# Fitting a helical minibinder to a GspH domain

The target was a general secretion pathway GspH domain-containing protein from Candidatus Zambryskibacteria.

Target sequence: MAVVVSNQTKYTDGLALSTLADEISLTISQAQAYGAGVRETAPGSLKFDAAYGLSFTTSSNKTYIYFADQDGDKIYDVGESLSQIEISRGNYISNICAVLPGNVSECGIGQVDISFTRPKTEPIFAFSASWPTAIGAKIILMSPAGDDRSVTVYSSGQITVQ

Starting binder, 63 residues: NPELERLAAEAERLYDELFPLFNRVIRLMRSGGDPGEIERLKREWKRQKAEFEAALRAYEAAQ

Co-folded model of the target and the binder:
Amino acid sequence: MAVVVSNQTKYTDGLALSTLADEISLTISQAQAYGAGVRETAPGSLKFDAAYGLSFTTSSNKTYIYFADQDGDKIYDVGESLSQIEISRGNYISNICAVLPGNVSECGIGQVDISFTRPKTEPIFAFSASWPTAIGAKIILMSPAGDDRSVTVYSSGQITVQ
Amino acid sequence: NPELERLAAEAERLYDELFPLFNRVIRLMRSGGDPGEIERLKREWKRQKAEFEAALRAYEAAQ
Repeated sequence: MAVVVSNQTKYTDGLALSTLADEISLTISQAQAYGAGVRETAPGSLKFDAAYGLSFTTSSNKTYIYFADQDGDKIYDVGESLSQIEISRGNYISNICAVLPGNVSECGIGQVDISFTRPKTEPIFAFSASWPTAIGAKIILMSPAGDDRSVTVYSSGQITVQ
Repeated sequence: NPELERLAAEAERLYDELFPLFNRVIRLMRSGGDPGEIERLKREWKRQKAEFEAALRAYEAAQ
């Protein structure tokens, strides 16, 4: 009984980590689509400064932030959870990396914001340290058992899970 | 411009449909929903995302 419960718990924890990586990947891709399609709020509006994106930190490593345009009604059902999204089942953000040319990862970064603005699908990266040559951002997720998965967003707009 | 208005309306419709579908996928993933249903909805979301992006490109090309 205990062995069977232990094996199922470990299997469930592994599935939870993969699900988390998929969730984050989908959320970035949704922000990308909405960032590209942000509408002017009025005909002839002089300014259209809406953005969609995500914020990740290692100091608050069991949450991440989805931030969205103030065009509010379409985000309300996710709005309060969109500003801060909980990571459950003991998984956490273990590292944040800048991806450099040559596919070199420089890790130990405390925070990255990944945002999308009209009309591009290409992200804007804001790292807590300066990485002007970065071609991507990588979020490393870890389970309590020490398994890891990563989500990488490239400056091209491509989003991958490993 | 009536053509531009039609293209904008199509892009807007697809924009409006995409977020509820995304929310449905996320809610199923978080609640431990049926994996087959999650995959089906993810595929539908991806299809609608591509359709929206194409509609947006068509609108922008007509401006």

The site centred on a helical stretch of the target, with acidic Asp22 and Glu23 toward one end, Leu26 and Gln30 in the middle, and Ala33, Tyr34 and Ala36 toward the other. Loops carrying Arg39 and Pro119 lay nearby, and the binder met this surface with two helices. All structures and binding effects here were computed, not measured, and may be mistaken.

Every substitution was made in the binder, and each mutant was built on and compared with the running best, initially the starting design.

## Around the target's Tyr34

E12H+L18A was predicted to bind more weakly. In the binder's first helix, Glu12 had formed a salt bridge with target Arg39, and Leu18 had rested against target Tyr34. The mutant could not be placed reliably, and either the lost charge or the smaller hydrophobic side chain might have been responsible.

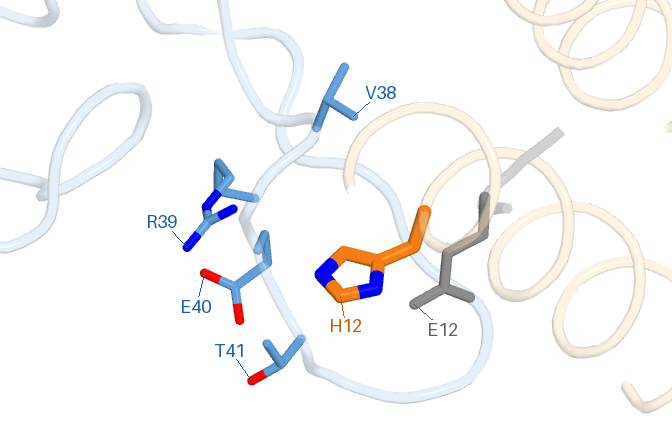
E12H near target Val38 and Arg39, with the old side chain gray, the new one orange and target residues blue. Here and below, any dashes link polar atoms that lie close in one sampled model; the text follows the consensus of the predictions, so the two can differ.

F19N left predicted binding about the same, and was not kept. Binder Phe19 had touched target Gln30, Tyr34 and Leu82. Asparagine retained only the packing and backbone hydrogen bond with Tyr34, while binder Ala8 picked up target Leu46. The aromatic ring seemed dispensable.

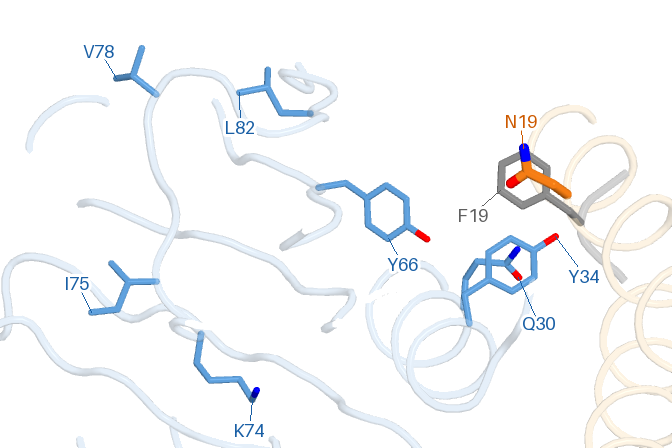
F19N with target Gln30, Tyr34 and Leu82.

With F19N+K49F, predicted binding was much weaker, and no dependable pose emerged. Lys49, in the binder's second helix, had lain against target Ser29 and Ala33. Since F19N alone was tolerated, suspicion fell on the rigid, nonpolar ring at 49, alone or in combination.

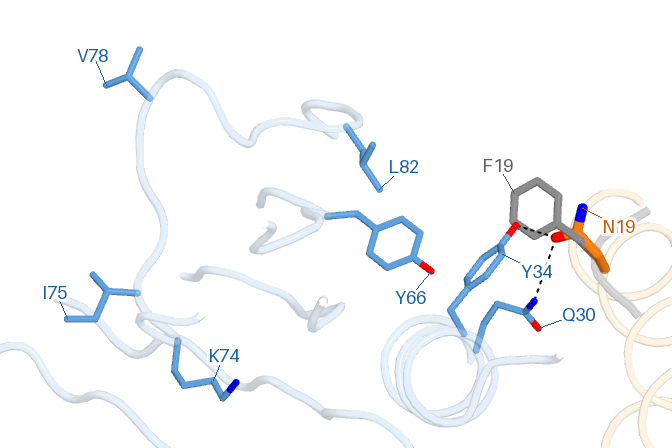
F19N, from F19N+K49F, near target Gln30 and Tyr34.

## The target's Glu23 and its neighbours

R30K+F52D was predicted to impair binding. Binder Arg30 had made a salt bridge with target Glu23 and a hydrogen bond to the backbone of target Glu86, while binder Phe52 covered target Ala33. Lysine keeps the charge but lacks arginine's forked tip, and aspartate is a poor partner for a methyl group. With the pose uncertain, the effects could not be separated.

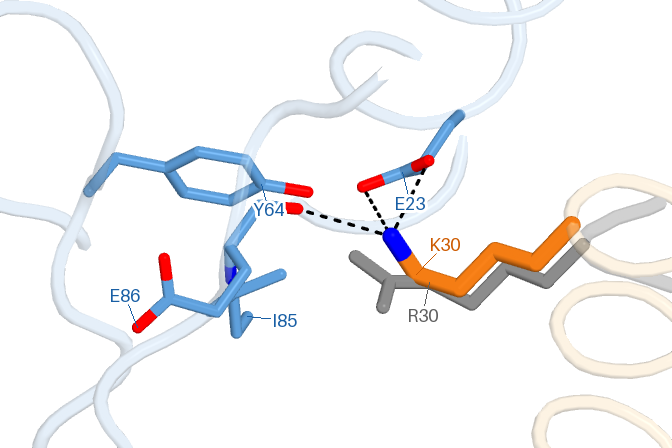
R30K beside target Glu23 and Glu86.

N23D+R30Y was predicted to bind far worse and had no clear placement. It put a negative charge where binder Asn23 had touched target Val78, and removed the positive charge facing target Glu23. Either could have been costly near this acidic surface.

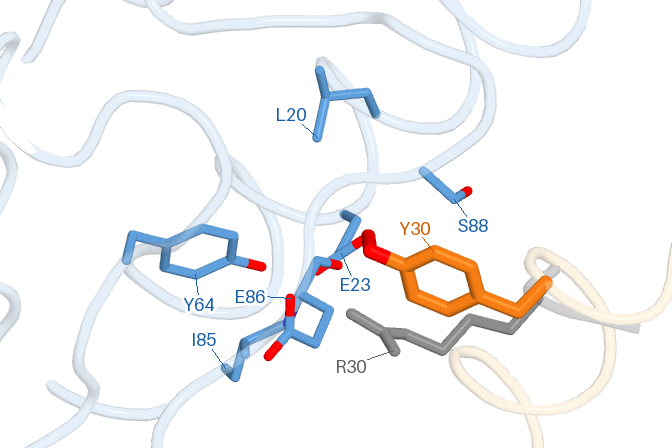
R30Y with target Glu23, Ile85 and Glu86.

F22A+F52Q was predicted to diminish binding sharply. Binder Phe22 had spanned target Leu26, Thr27 and Gln30, and binder Phe52 had met target Ala33. Losing both rings plausibly removed too much hydrophobic surface, though the unresolved pose could not show which mattered more.

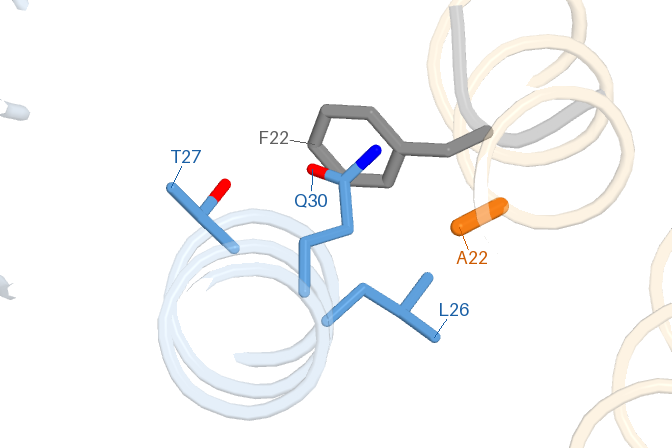
F22A facing target Leu26, Thr27 and Gln30.

R30Q alone made predicted binding much weaker, leaving no trustworthy pose. Glutamine can donate hydrogen bonds, but it is shorter than arginine and neutral. This result isolated position 30, and suggested that its hold on target Glu23 and the Glu86 backbone anchored the binder.

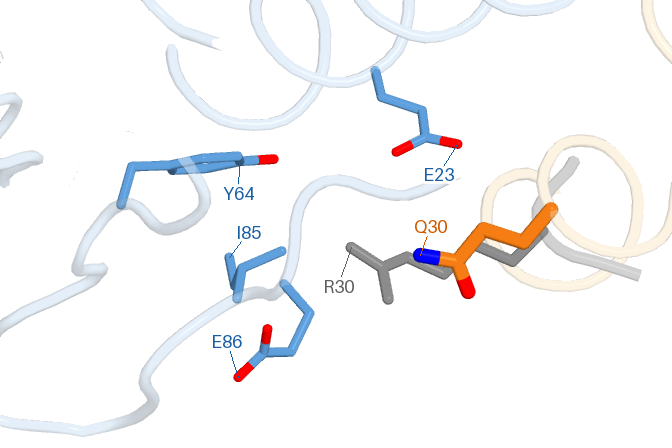
R30Q near target Glu23 and Glu86.

## The target's Pro119 loop

E60D had little effect on predicted binding and was set aside. Glu60, near the end of the binder's second helix, had only grazed target Pro119. Aspartate formed a salt bridge with target Arg118, but such pairs often gain little at an interface's edge, where water competes.

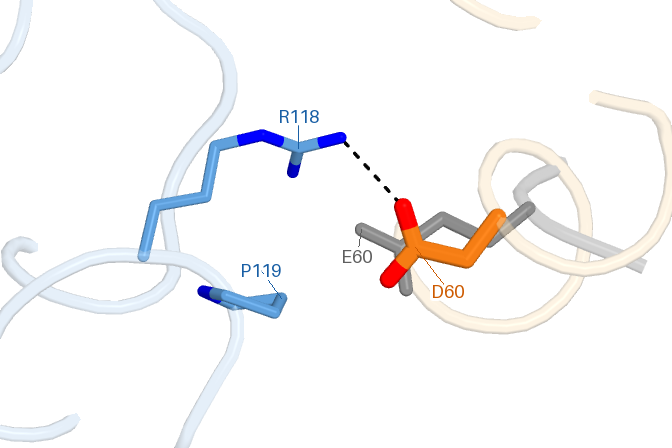
E60D beside target Arg118 and Pro119.

E60R was predicted to bind more tightly and became the running best. The pose shifted, and binder Arg60 lay against target Pro119 and hydrogen-bonded to the backbone of target Ala36 and Pro119. Its reach to those backbone groups apparently outweighed sitting near the like charge of target Arg118.

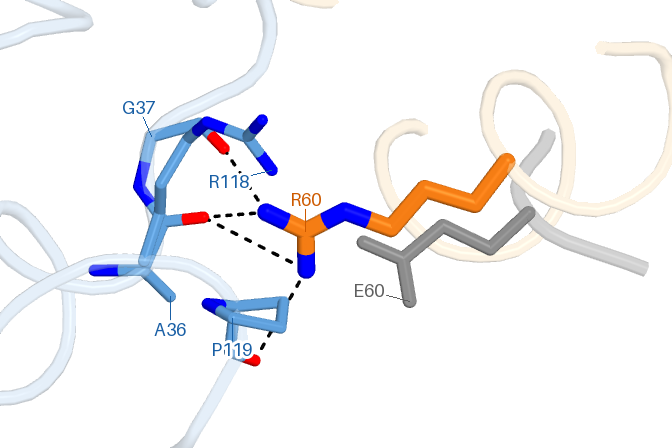
E60R with target Ala36, Arg118 and Pro119.

## Along the target's helix

R30G+F52I was predicted to bind far more weakly, with no reliable arrangement of the complex. Binder Phe52 now only brushed target Ala33, whereas glycine erased binder Arg30's links to target Glu23 and Glu86 and could also have loosened the helix. That fitted R30Q, although the isoleucine may have contributed.

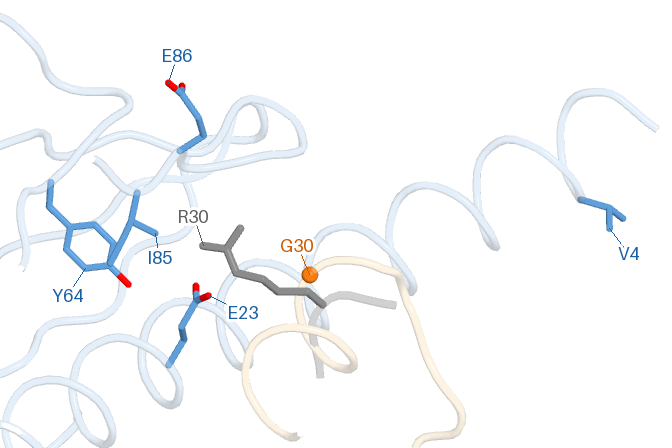
R30G near target Glu23 and Glu86.

F19N+W45Y was predicted to improve binding, and both substitutions joined E60R in the running best. Tyr45, in the binder's second helix, kept tryptophan's packing on target Leu26, Ser29 and Gln30 and its hydrogen bond to Gln30, and added a bond to that residue's backbone. Binder Asn19 stayed against target Tyr34 and also bonded to target Gln30, while binder Val25 and Ile26 reached target Leu26 and Glu23, respectively. F19N had been neutral before, but on a different background, so the gain could not be assigned to tyrosine alone.

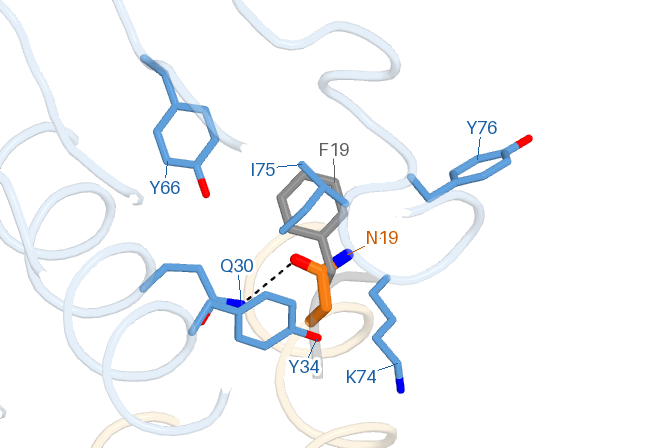
F19N, from F19N+W45Y, with target Gln30 and Tyr34.

For R30Y+K42L, predicted binding was far weaker and the pose was in doubt. Binder Arg30 and Lys42 had formed salt bridges with target Glu23 and Asp22, respectively. Replacing both with neutral residues probably left that acidic pair without partners.

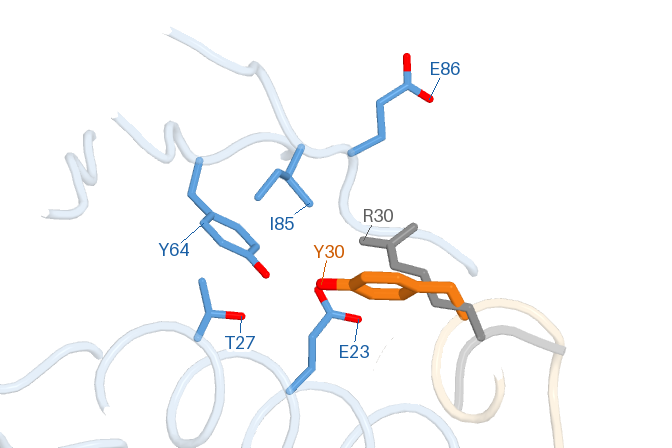
R30Y laid onto the earlier design's pose, near target Glu23 and Glu86.

Y45N was predicted to impair binding severely. The short asparagine hardly reached target Leu26 and lost tyrosine's contacts with target Ser29 and Gln30. Binder Val25 also let go of Leu26, and binder Arg60 of target Ala36. Polarity alone seemed insufficient at 45, where tryptophan and tyrosine had both supplied a broad ring.

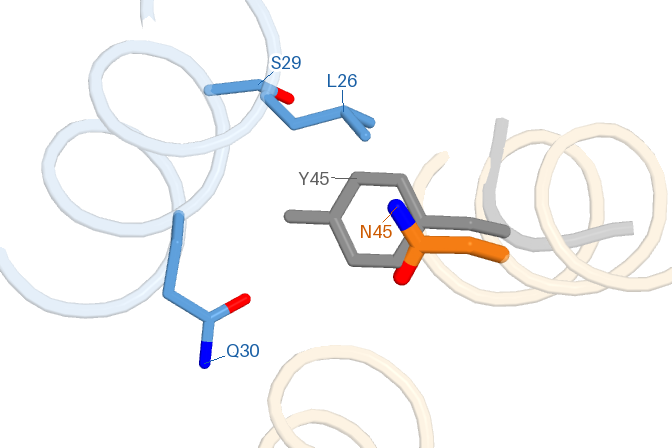
Y45N facing target Leu26, Ser29 and Gln30.

R30M+K46I was predicted to bind much worse and could not be positioned with confidence. Binder Lys46 had made no lasting target contact, so the likelier cause was methionine, which is long but cannot replace arginine's polar bonds to target Glu23 and Glu86.

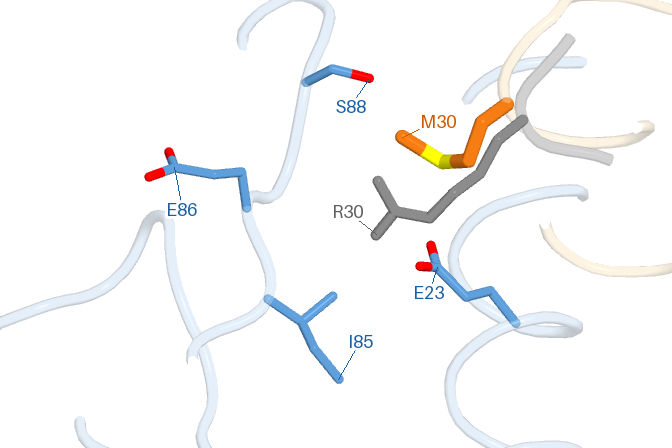
R30M beside target Glu23 and Glu86.

Y15L was predicted to boost binding and was carried into the running best. Binder Tyr15 had touched target Tyr34, Gly37 and Lys74, with a backbone hydrogen bond to Tyr34. Leucine settled against target Ala33 and Tyr34 instead. Binder Tyr45 and Lys49 gained hydrogen bonds to target Ser29, although binder Asn19 lost its bond to target Gln30. The smaller side chain may have let the helices seat more snugly.

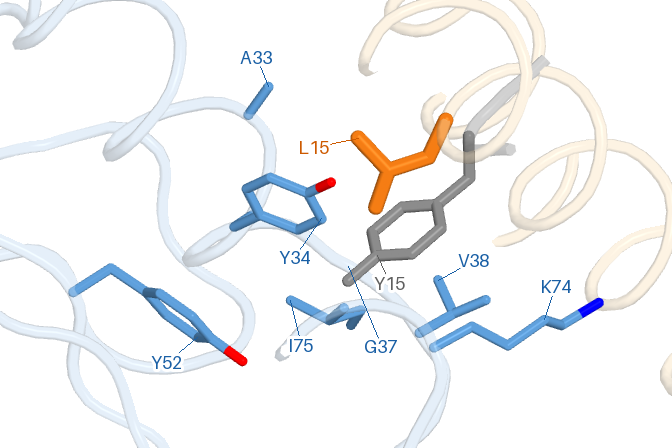
Y15L with target Ala33, Tyr34 and Lys74.

## The target's Ala36 and the rim

L56W was predicted to bind about as tightly, so leucine stayed. In the binder's second helix, Leu56 had rested on target Ala36. Tryptophan added a hydrogen bond to that residue's backbone and reached target Val38, Pro119 and Thr121. The contacts did not explain why this brought no gain.

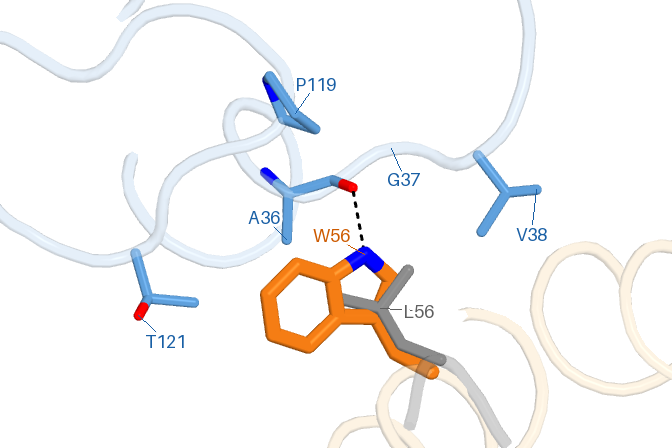
L56W among target Ala36, Val38, Pro119 and Thr121.

A50S+L56W likewise left predicted binding essentially unchanged and was not adopted. Binder position 50 made no steady target contact as alanine or serine, and the tryptophan again lay against target Ala36, Pro119 and Thr121. Serine added nothing evident to L56W.

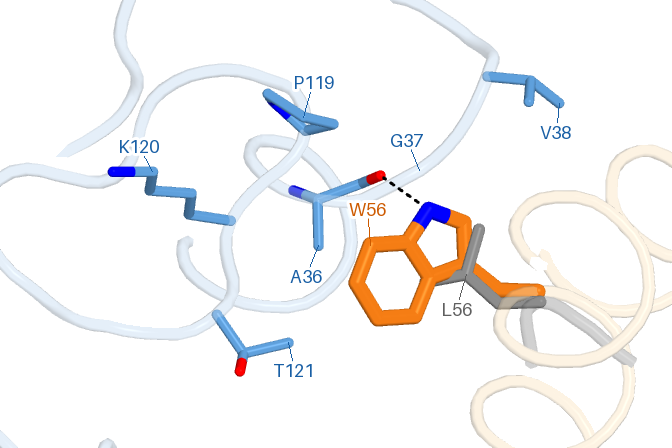
L56W, from A50S+L56W, near target Ala36, Pro119 and Thr121.

R27A made no appreciable difference to predicted binding and was dropped. Neither side chain at this position in the binder's first helix engaged the target consistently. Unlike binder Arg30, this arginine had no steady partner to lose.

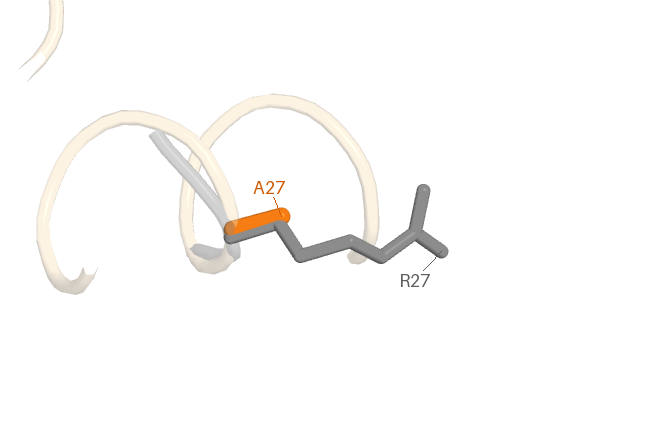
R27A, with no target residue close enough to draw.

K49I+L56F was predicted to bind worse, leaving the running best in place. Binder Lys49 had hydrogen-bonded to target Ser29 and Gln32, whereas isoleucine only packed against Ser29. Phenylalanine at 56 extended from target Ala36 to Val38 and Pro119. Since the larger tryptophan had been tolerated there, lysine's lost bonds were the likelier cause, though neither substitution was tested alone.

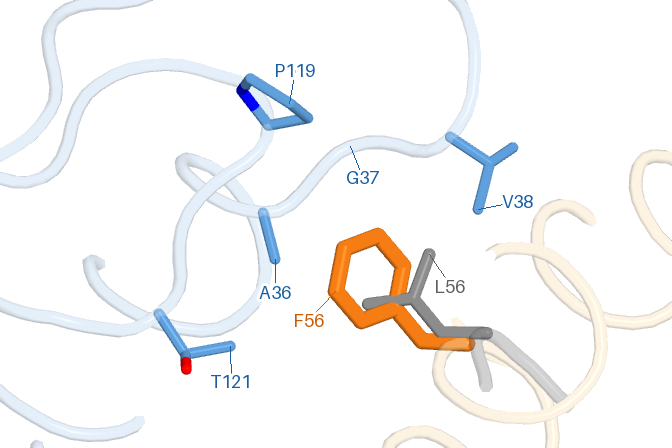
L56F with target Ala36, Val38 and Pro119.

## What this target wants

The best design overall carried Y15L+F19N+W45Y+E60R. It was predicted to bind far more tightly than the start, with a confidently modelled interface.

Final sequence: NPELERLAAEAERLLDELNPLFNRVIRLMRSGGDPGEIERLKREYKRQKAEFEAALRAYRAAQ

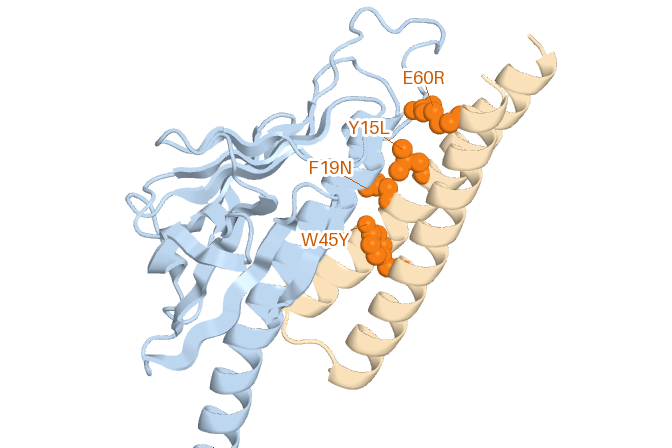
The final complex, with the target pale blue, the binder pale orange and side chains that differ from the start as orange spheres.

The predictions favored positive side chains opposite the target's acidic pair, above all binder Arg30 against Glu23. Binder Lys42 paired with target Asp22, though it was never changed alone. In the middle, they favored a hydrogen-bonding aromatic at binder position 45, over target Leu26, Ser29 and Gln30, and a long polar residue at 49. Binder Phe22 and Phe52 supplied hydrophobic cover, with less certain individual roles.

Toward the other end, the predictions favored leucine at binder position 15 against target Ala33 and Tyr34, and arginine at 60 reaching the target backbone near Ala36 and Pro119. Asparagine was enough at 19, and binder Glu12 kept its salt bridge with target Arg39. Extra bulk at 56 and a new salt bridge at the rim offered no predicted gain. The changes they argued against were replacing Arg30, shrinking the ring at 45 to a small polar group, removing both phenylalanines at 22 and 52, and, more tentatively, making position 49 hydrophobic.